# Chemistry of a Minibinder Interface on a MerR-Family Regulator

The target was a MerR family transcriptional regulator from Deinococcus, a member of a well-known family of DNA-binding proteins. The site posed a mixed chemical problem. Small greasy patches (Leu67, Leu71, Met84, Met85, Ala98, Ala99, Leu100) were scattered among polar glutamines and asparagines, with acidic Asp64, Glu70, Asp81 and Asp102 and basic Arg66 close by. A binder had to bury the patches without leaving charges or polar groups unpaired.

Target sequence: MDYSIDDVTRITGFSKHTLRYYERAGLLDPVDRNPSGHRRYTEMDIGRLTFLGKLRTTGMGIQDMRLYIELLRQGDHTRVDRLMMLENHHQQVLQQIAALQDALKAIEYKIDLYRKTSN

Starting binder, a 73-residue minibinder: SVEALRQAMLDAFTENWRQQRKMLKPIRDRIRAESGGREFDDEDDAEMEALAEENFQSQLSFLKSVLGLGESD

Predicted starting complex, target first:
């Protein structure tokens, strides 16, 4: 089963601009085209795009996403390297969460203070 | 103190980034060698490290803002 660029934007929420950028940046394999010249995406492309979107929104740079994709292309023998990359990213995300939780505590303190004085 | 705790959080984030770059370099070097220099050549590698530094500085600036450490100095 293949998908049009319109199908992919609908399924993944990515804009067409972002999809074309990811292709140019090397984050997708060269996208096949139908006889009319339109891009055709596979189910694997959708799965990859979904995961890359999560890496991007949690702060992984394009350069390291390229490395991750290149390791993925090389196959199963790079599984440990890919695990190491994701474990490091996981720590980075946990540190971002901790910073937001610290800020949330300050907000909660203010809410409590205002509730005590709002009667 | 709360300020010392917040600085320790930034320091841990910075140390994780340093460990990340140390870990990723041998992986890039291996791919470069296996591809005969077609992947991650020296020029590409330098560009990738510059982009990683920019990404780190952006994330660090965000965390400083969230923690209240990066204002107006």
């Amino acid at each position: 089963m293949d998908y049009s660029i319109d199908d992919v934007t609908r399924i993944t929420g990515f804009s067409k601009h972002t999809l074309r950028y990811y292709e140019r940046a090397g984050l997708l394999d060269p996208v096949d085209r139908n006889p009319s010249g339109h891009r055709r995406y596979t189910e694997m492309d959708i799965g990859r795009l979904t995961f890359l979107g999560k890496l991007r929104t949690t702060g992984m740079g394009i350069q390291d996403m390229r490395l991750y994709i290149e390791l993925l292309r090389q196959g199963d023998h790079t599984r440990v390297d890919r695990l190491m990359m994701l474990e490091n990213h996981h720590q980075q995300v946990l540190q971002q969460i901790a910073a937001l939780q610290d800020a949330l505590k300050a907000i909660e303190y203010k809410i409590d203070l205002y509730r005590k004085t709002s009667n | 103190s709360v300020e010392a705790l917040r600085q320790a959080m930034l320091d841990a984030f910075t140390e994780n980034w340093r460990q990340q770059r140390k870990m990723l370099k041998p992986i890039r070097d291996r791919i470069r060698a296996e591809s005969g220099g077609r992947e991650f050549d020296d020029e590409d590698d330098a560009e990738m490290e510059a982009l990683a530094e920019e990404n780190f500085q952006s994330q660090l600036s965000f965390l400083k803002s969230v923690l209240g450490l990066g204002e107006s100095d």

Helix 1 and helix 2 of the binder, with the loop between them, formed the contact surface. Structures and binding outcomes alike come from computation, not from experiment. Mutated residues are always the binder's.

## Trial 1: Arg21Asn, Met23Trp, Arg30Tyr, Glu39Asn

In helix 1, Arg21 and Arg30 formed salt bridges with the target's Asp64 and Asp81, and Met23 lay against Met84 and Met85. In the loop, Glu39 sat near Glu70, a like charge. The quadruple variant was built from the best design so far, the start. Toward the target, it was predicted to be by far the weaker binder. Its modelled placement was unreliable, so no new contacts can be described. Losing two charge pairs probably contributed, though the mutations cannot be separated. The start was kept.

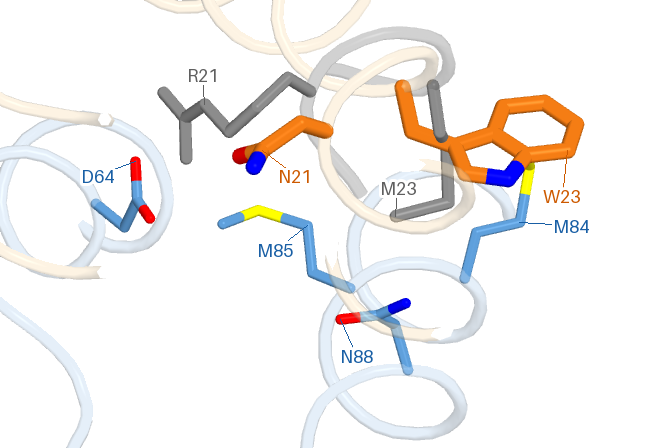
Met23Trp and Arg21Asn laid onto the earlier design's pose, with old side chains gray, new ones orange and target residues Asp64, Met84, Met85 and Asn88 blue. The close-ups each come from a single predicted structure, whose polar contacts are dashed; the description keeps to bonds found in a majority of the models.

## Trial 2: Leu24Glu, Arg28Gly, Leu51Ser, Asn55Gln

Leu24 covered the target's Leu67 and Met85, and Arg28 also lay on Leu67. In helix 2, Leu51 touched Gln63, while the Asn55 side chain hydrogen-bonded to the backbone of Gly59. In silico, the variant's predicted affinity declined greatly relative to the best design so far. Again the model gave no dependable placement. A likely factor was the charge that Leu24Glu put against a greasy patch. The start remained the best design.

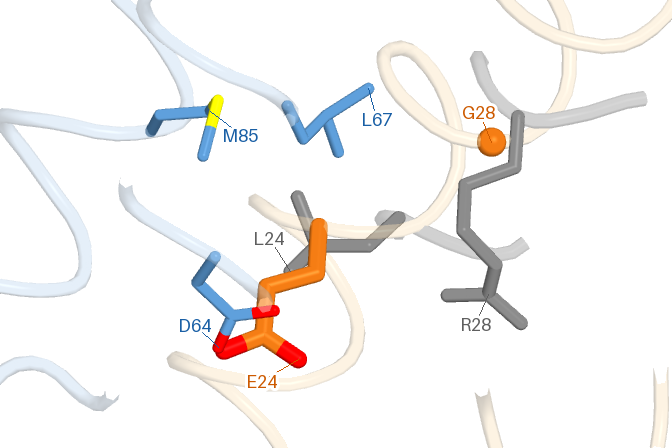
Leu24Glu and Arg28Gly laid onto the earlier design's pose, near target residues Asp64, Leu67 and Met85.

## Trial 3: Gln20Leu, Gln59Glu

Gln20, in helix 1, hydrogen-bonded to the target's Asn88 and packed against it. Gln59, in helix 2, rested on the target's Gly59. Once both mutations were adopted, the binder was predicted to bind the target far more loosely. No trustworthy pose emerged. Leucine cannot hydrogen-bond through its side chain, which probably suited Asn88 poorly, but the share owed to Gln59Glu is unknown. Neither mutation was carried forward.

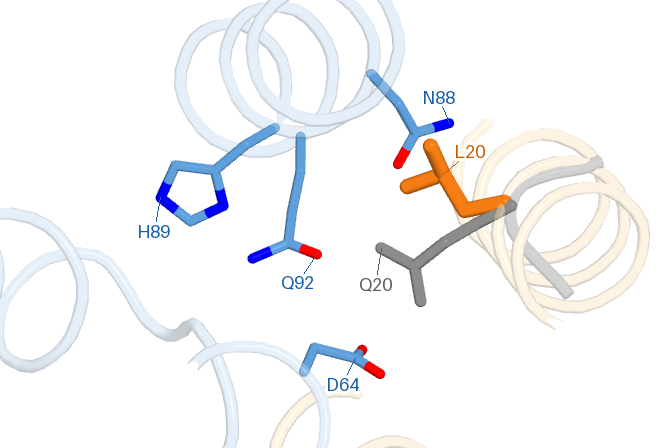
Gln20Leu laid onto the earlier design's pose, near target residues Asp64, Asn88, His89 and Gln92.

## Trial 4: Arg6Asn, Ala12Ile, Arg30His, Asp44Glu

Arg6 paired with the target's Asp102, and Arg30 with Asp81. The backbone of Ala12 hydrogen-bonded to Gln95, and Asp44, in helix 2, made only slight contact with Arg66. In this binder, the four mutations together were predicted to reduce binding greatly. The interface could not be modelled with confidence. Replacing Arg6 with neutral asparagine removed one charge pair, a plausible part of the loss. The start was retained.

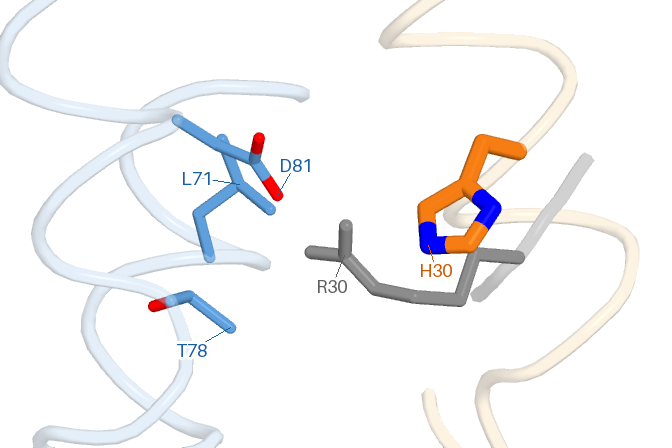
Arg30His near target residues Leu71, Thr78 and Asp81.

## Trial 5: Asn16His, Glu39Val

Asn16, in helix 1, hydrogen-bonded to the target's Asn88 through both its backbone and its side chain. Loop residue Glu39 still faced the like-charged Glu70. The double variant was built from the best design so far. Toward the target, it was predicted to be by far the stronger binder. The His16 side chain hydrogen-bonded to the backbone of Asn88 and spread over Asn88, Gln91 and Gln92, while Val39 lay against Glu70. Wider contact at 16 and relief of like charge at 39 are both reasonable explanations, but the trial does not divide the credit. Both mutations were carried forward.

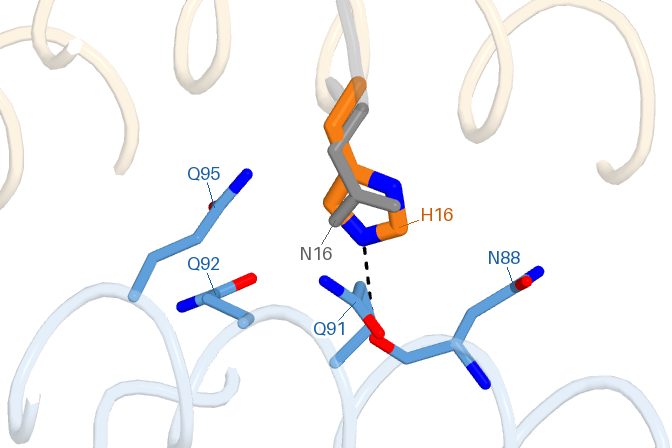
Asn16His near target residues Asn88, Gln91, Gln92 and Gln95.

## Trial 6: Arg6Ser, Arg30Glu, Ile31Val, Phe62Ile

Arg6 and Arg30 held their salt bridges with the target's Asp102 and Asp81. Ile31 covered Glu70 and Leu71, and Phe62, in helix 2, touched Gln96. In silico, the variant's predicted affinity declined greatly relative to the best design so far. Its pose was too uncertain to read. Arg30Glu set a negative charge toward Asp81, so repulsion probably contributed. The design from trial 5 stayed in place.

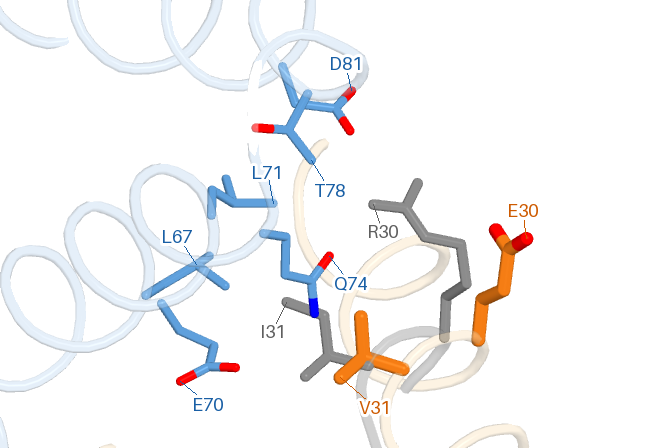
Ile31Val and Arg30Glu laid onto the earlier design's pose, near target residues Leu67, Glu70, Leu71, Gln74, Thr78 and Asp81.

## Trial 7: Lys25Arg, Asp41Ser, Leu51Asp, Phe62Trp

Lys25 and Asp41 had no lasting contact with the target. Leu51 lay on Gln63 and Phe62 on Gln96. Once these mutations were adopted, the binder was predicted to bind the target more tightly, a plain gain. Asp51 kept its contact with Gln63 and added a side-chain hydrogen bond to that residue's backbone. Trp62 reached both Gln96 and Leu100. The larger aromatic surface at 62 and the new polar contact at 51 may each have helped. All four mutations were carried forward.

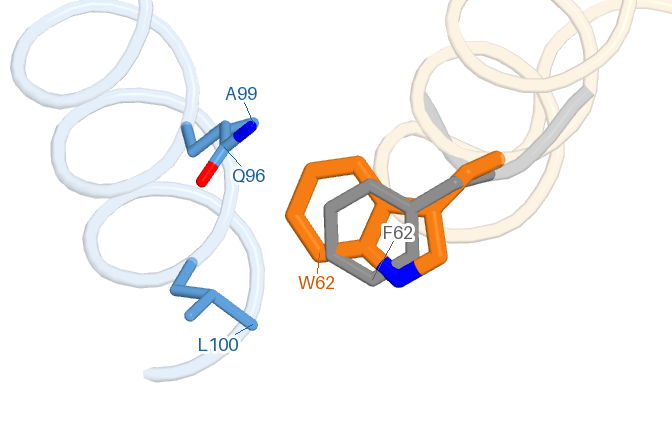
Phe62Trp near target residues Gln96, Ala99 and Leu100.

## Trial 8: His16Gln, Gln20Asn, Leu24Asn, Gln59Arg

His16 hydrogen-bonded to the backbone of the target's Asn88 and packed on Asn88 and Gln91. Gln20 also lay on Asn88, Leu24 covered Leu67 and Met85, and Gln59 hydrogen-bonded to Gln96. In this binder, the combination was predicted to reduce binding. Gln16 lost its contacts with Asn88, and Asn24 gained a hydrogen bond to Asp64 but let go of Met85. Arg21, though unmutated, lost its salt bridge with Asp64. Polar asparagine probably suited the greasy patch less well than leucine. The trial 7 design was kept.

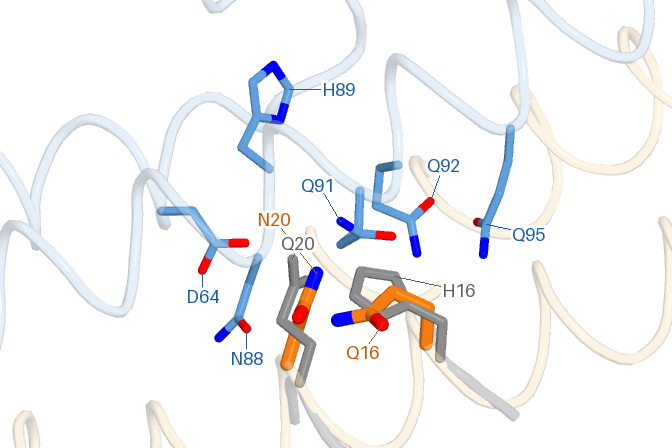
His16Gln and Gln20Asn near target residues Asp64, Asn88, His89, Gln91, Gln92 and Gln95.

## Trial 9: Phe40Met, Asn55Gly

Phe40, in the loop, spanned the target's Arg66, Leu67 and Glu70, and the Asn55 side chain hydrogen-bonded to the backbone of Gly59. The double variant was built from the best design so far. Toward the target, it was predicted to be by far the weaker binder. Met40 kept only Leu67, and Gly55 had no steady contact. Glycine has no side chain with which to replace the lost hydrogen bond, and the aromatic ring at 40 was gone; either could have mattered. Neither mutation was kept.

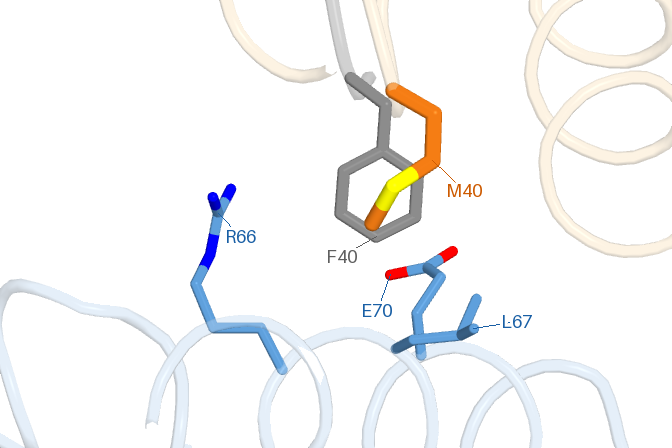
Phe40Met near target residues Arg66, Leu67 and Glu70.

## Trial 10: Arg6Phe, Arg30Leu, Phe40Trp, Trp62Phe

Arg6 and Arg30 paired with the target's Asp102 and Asp81. Phe40 covered Arg66, Leu67 and Glu70, and Trp62 covered Gln96 and Leu100. In silico, the variant's predicted affinity declined greatly relative to the best design so far. Phe6 still lay on Asp102 and Leu30 only grazed Asp81, but neither could form a salt bridge. Trp40 lost Glu70, and Phe62 lost Gln96. The missing charge pairs are the likeliest common cause. The trial 7 design stood.

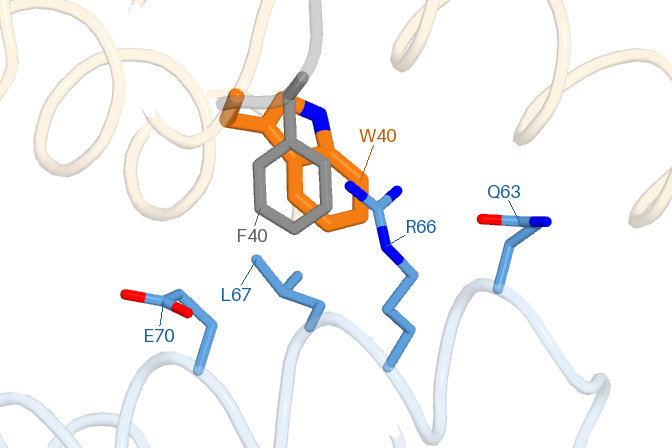
Phe40Trp near target residues Gln63, Arg66, Leu67 and Glu70.

## Trial 11: Met9Asn, Ala12Pro, Arg21Ser, Glu34Gln

Met9 packed against the target's Ala98 and Ala99, and Arg21 bridged to Asp64. Ala12 and Glu34 made only marginal contact with Gln95 and Gln74. Once these helix 1 mutations were adopted, the binder was predicted to bind the target far more loosely. Asn9 and Ser21 lost their contacts, although Gln34 gained a hydrogen bond to Gln74. The Arg6 contacts with Asp102 also vanished. Proline tends to disrupt helices, so Ala12Pro may have disturbed more than its own position. No mutation was carried forward.

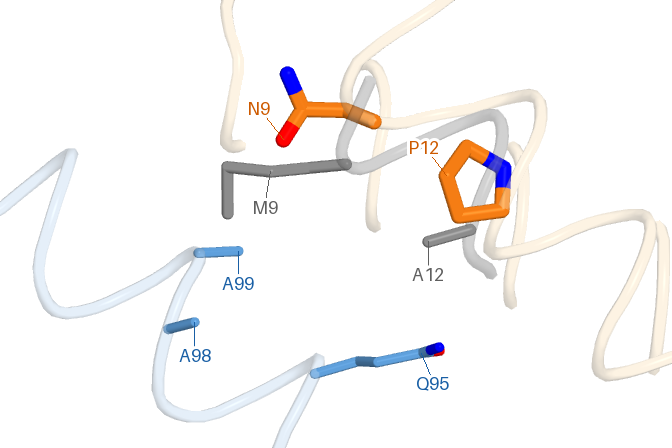
Met9Asn and Ala12Pro near target residues Gln95, Ala98 and Ala99.

## Trial 12: Met48Ser, Asn55Tyr, Gln59His, Leu67Tyr

These helix 2 residues touched the target's Gln63 (Met48), the Gly59 backbone (Asn55, by hydrogen bond), Gln96 (Gln59, by hydrogen bond), and Ala99 and Asp102 (Leu67). In this binder, the four mutations were predicted to reduce binding greatly. Tyr55 actually gained packing and a hydrogen bond at Gln92, and the other three new residues kept contact. However, Arg6 and Met9 in helix 1 lost packing on the target. Bulkier side chains at 55 and 67 may have fitted poorly, but the local contacts alone do not explain the loss. The trial 7 design was retained.

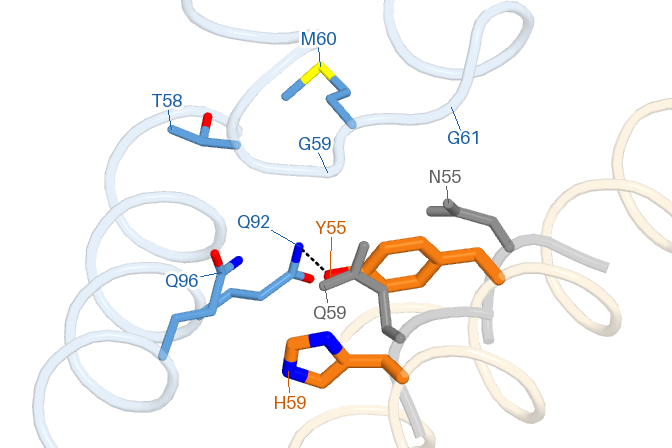
Asn55Tyr and Gln59His near target residues Thr58, Gly59, Met60, Gly61, Gln92 and Gln96.

## Trial 13: Arg6Tyr, Met23Val, Asp44Val, Glu47Leu

Arg6 bridged to the target's Asp102 and Asp44 to Arg66. Met23 lay on Met84, and Glu47 just reached Gln63. The variant was built from the best design so far. Toward the target, it was predicted to be the weaker binder. Tyr6 packed on Asp102 and hydrogen-bonded to it, Val23 kept Met84, and Val44 made little contact with Arg66. Two salt bridges had become neutral contacts, a probable reason for the loss. The mutations were dropped.

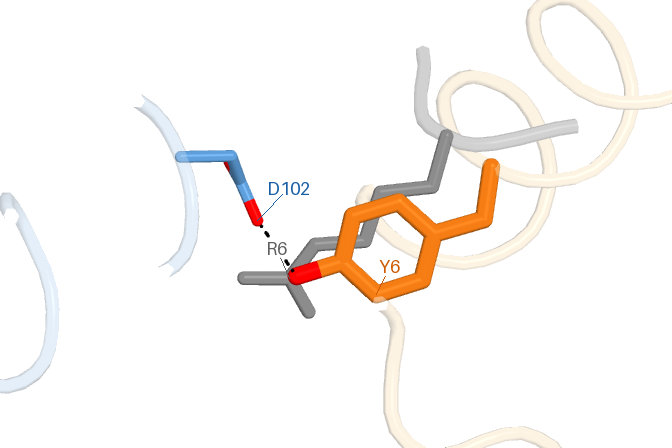
Arg6Tyr near target residue Asp102.

## Trial 14: Phe13Trp, Pro26Ala, Asp45Val, Lys64Arg

Phe13, in helix 1, packed on the target's Gln95. Pro26, Asp45 and Lys64 had no steady contact. In silico, the variant's predicted affinity improved plainly over the best design so far. Trp13 still lay on Gln95. Elsewhere, Gln20 gained a hydrogen bond to Gln92, Met23 reached Asn88 and Ile27 reached Leu67. Alanine suits a helix better than proline, so Pro26Ala may have steadied helix 1, but the contacts do not single out a cause. All four mutations were carried forward.

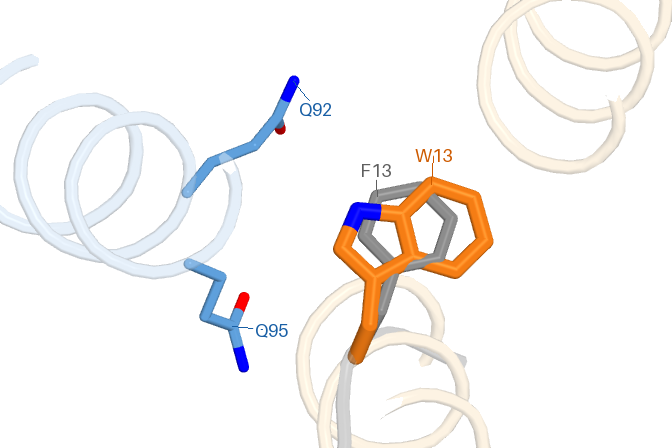
Phe13Trp near target residues Gln92 and Gln95.

## Trial 15: Leu24Val, Ile31Trp, Gln59His, Leu67Ile

Leu24 covered the target's Leu67 and Met85, Ile31 lay on Leu71, and Leu67 touched Ala99 and Asp102. Gln59 hydrogen-bonded to Gln92 and to the backbone of Gly59. Once these mutations were adopted, the binder was predicted to bind the target more loosely. Trp31 gained several contacts, including a hydrogen bond to Asp81. Yet Val24 touched only Asp64, His59 lost Gln92 and Ile67 lost Asp102. The shorter valine probably covered the greasy patch less well. The trial 14 design was kept.

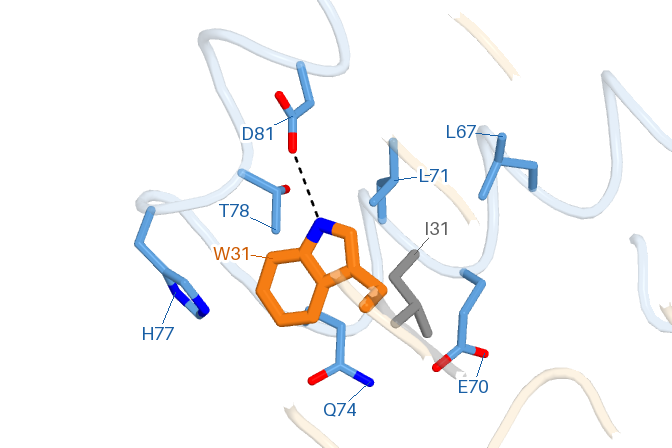
Ile31Trp near target residues Leu67, Glu70, Leu71, Gln74, His77, Thr78 and Asp81.

## Trial 16: Arg28Met, Phe40Leu, Leu63Ile, Leu67Lys

Arg28 brushed the target's Leu67 and Leu63 brushed Ala99. Phe40 spanned Arg66, Leu67 and Glu70, while Leu67 packed on Ala99 and Asp102. In this binder, the set was predicted to reduce binding greatly. Met28 packed on Leu67, but Leu40 and Lys67 kept only traces of contact, and Arg6 lost Asp102. The smaller, non-aromatic side chain at 40 and the charged one at 67 probably covered less greasy surface. None of the mutations was kept.

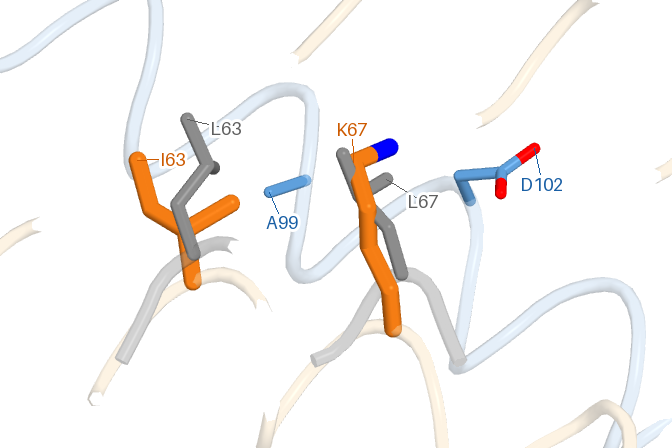
Leu67Lys and Leu63Ile near target residues Ala99 and Asp102.

## Trial 17: Thr14Ile, Gly70Ser

Neither Thr14, in helix 1, nor Gly70, in the loop at the end of the chain, had steady contact with the target. The double variant was built from the best design so far. Toward the target, it was predicted to be neither stronger nor weaker. Both new residues also stayed clear of the target, which probably explains the small effect. The trial 14 design was retained.

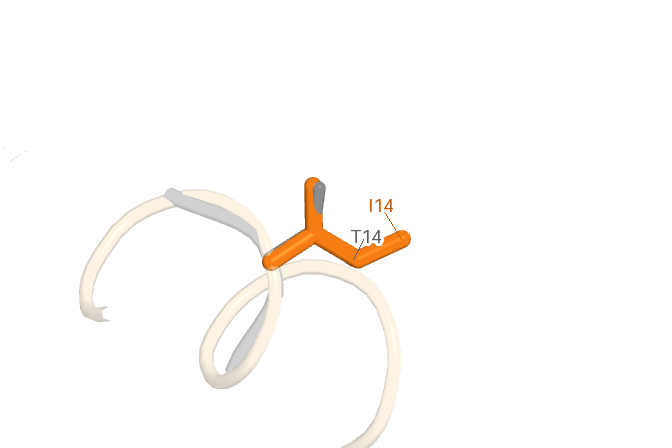
Thr14Ile, with no target residue close enough to be drawn.

## Trial 18: Arg38Lys, Gln57Arg

Arg38, in the loop, and Gln57, in helix 2, likewise had no steady contact. In silico, the variant's predicted affinity was on par with the best design so far. Lys38 and Arg57 made no steady contact either, and Arg38Lys preserved the positive charge. The mutations were not carried forward.

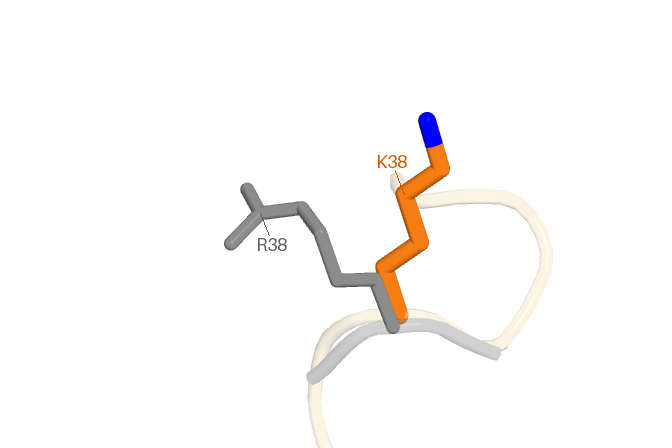
Arg38Lys, with no target residue close enough to be drawn.

## Final design

The best design overall was the one from trial 14, carrying the mutations of trials 5, 7 and 14. It was predicted to bind far more strongly than the start.

Final binder sequence: SVEALRQAMLDAWTEHWRQQRKMLRAIRDRIRAESGGRVFSDEDVAEMEADAEENFQSQLSWLRSVLGLGESD

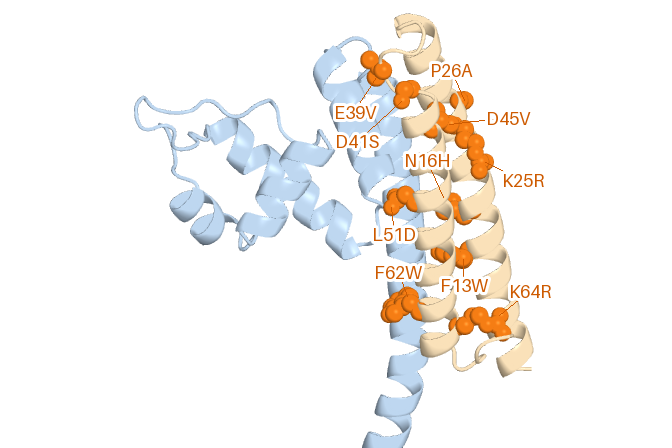
The whole final complex, with the target pale blue, the binder pale orange and the side chains that differ from the start shown as orange spheres.

## What this target wants from a binder

The predictions favor arginine at 6, 21 and 30, facing the target's Asp102, Asp64 and Asp81. Every replacement tried there came with a loss, though always alongside other mutations. Aspartate at 44, opposite Arg66, has similar support.

Between these charges, the predictions favor greasy side chains: leucine at 24 and 67, methionine at 9 and 23, and isoleucine at 31. Extra contact was no guarantee, as Ile31Trp showed. Phenylalanine at 40 outlasted methionine, tryptophan and leucine, and tryptophan at 62 arrived with a gain.

Over the polar stretch, histidine at 16 and glutamine at 20 and 59 look best suited, with asparagine at 55 for the Gly59 backbone. Aspartate at 51 and valine at 39 came with gains, but asparagine at 39 and serine at 51 sat in losing groups, so removing the original residue may not be enough.

The predictions advise against giving up the arginine pairs, placing polar or charged groups on the Leu67 and Met85 patch, or putting proline within helix 1. Because mutations were always tested together, these remain preferences for whole sets, not proven effects of single residues.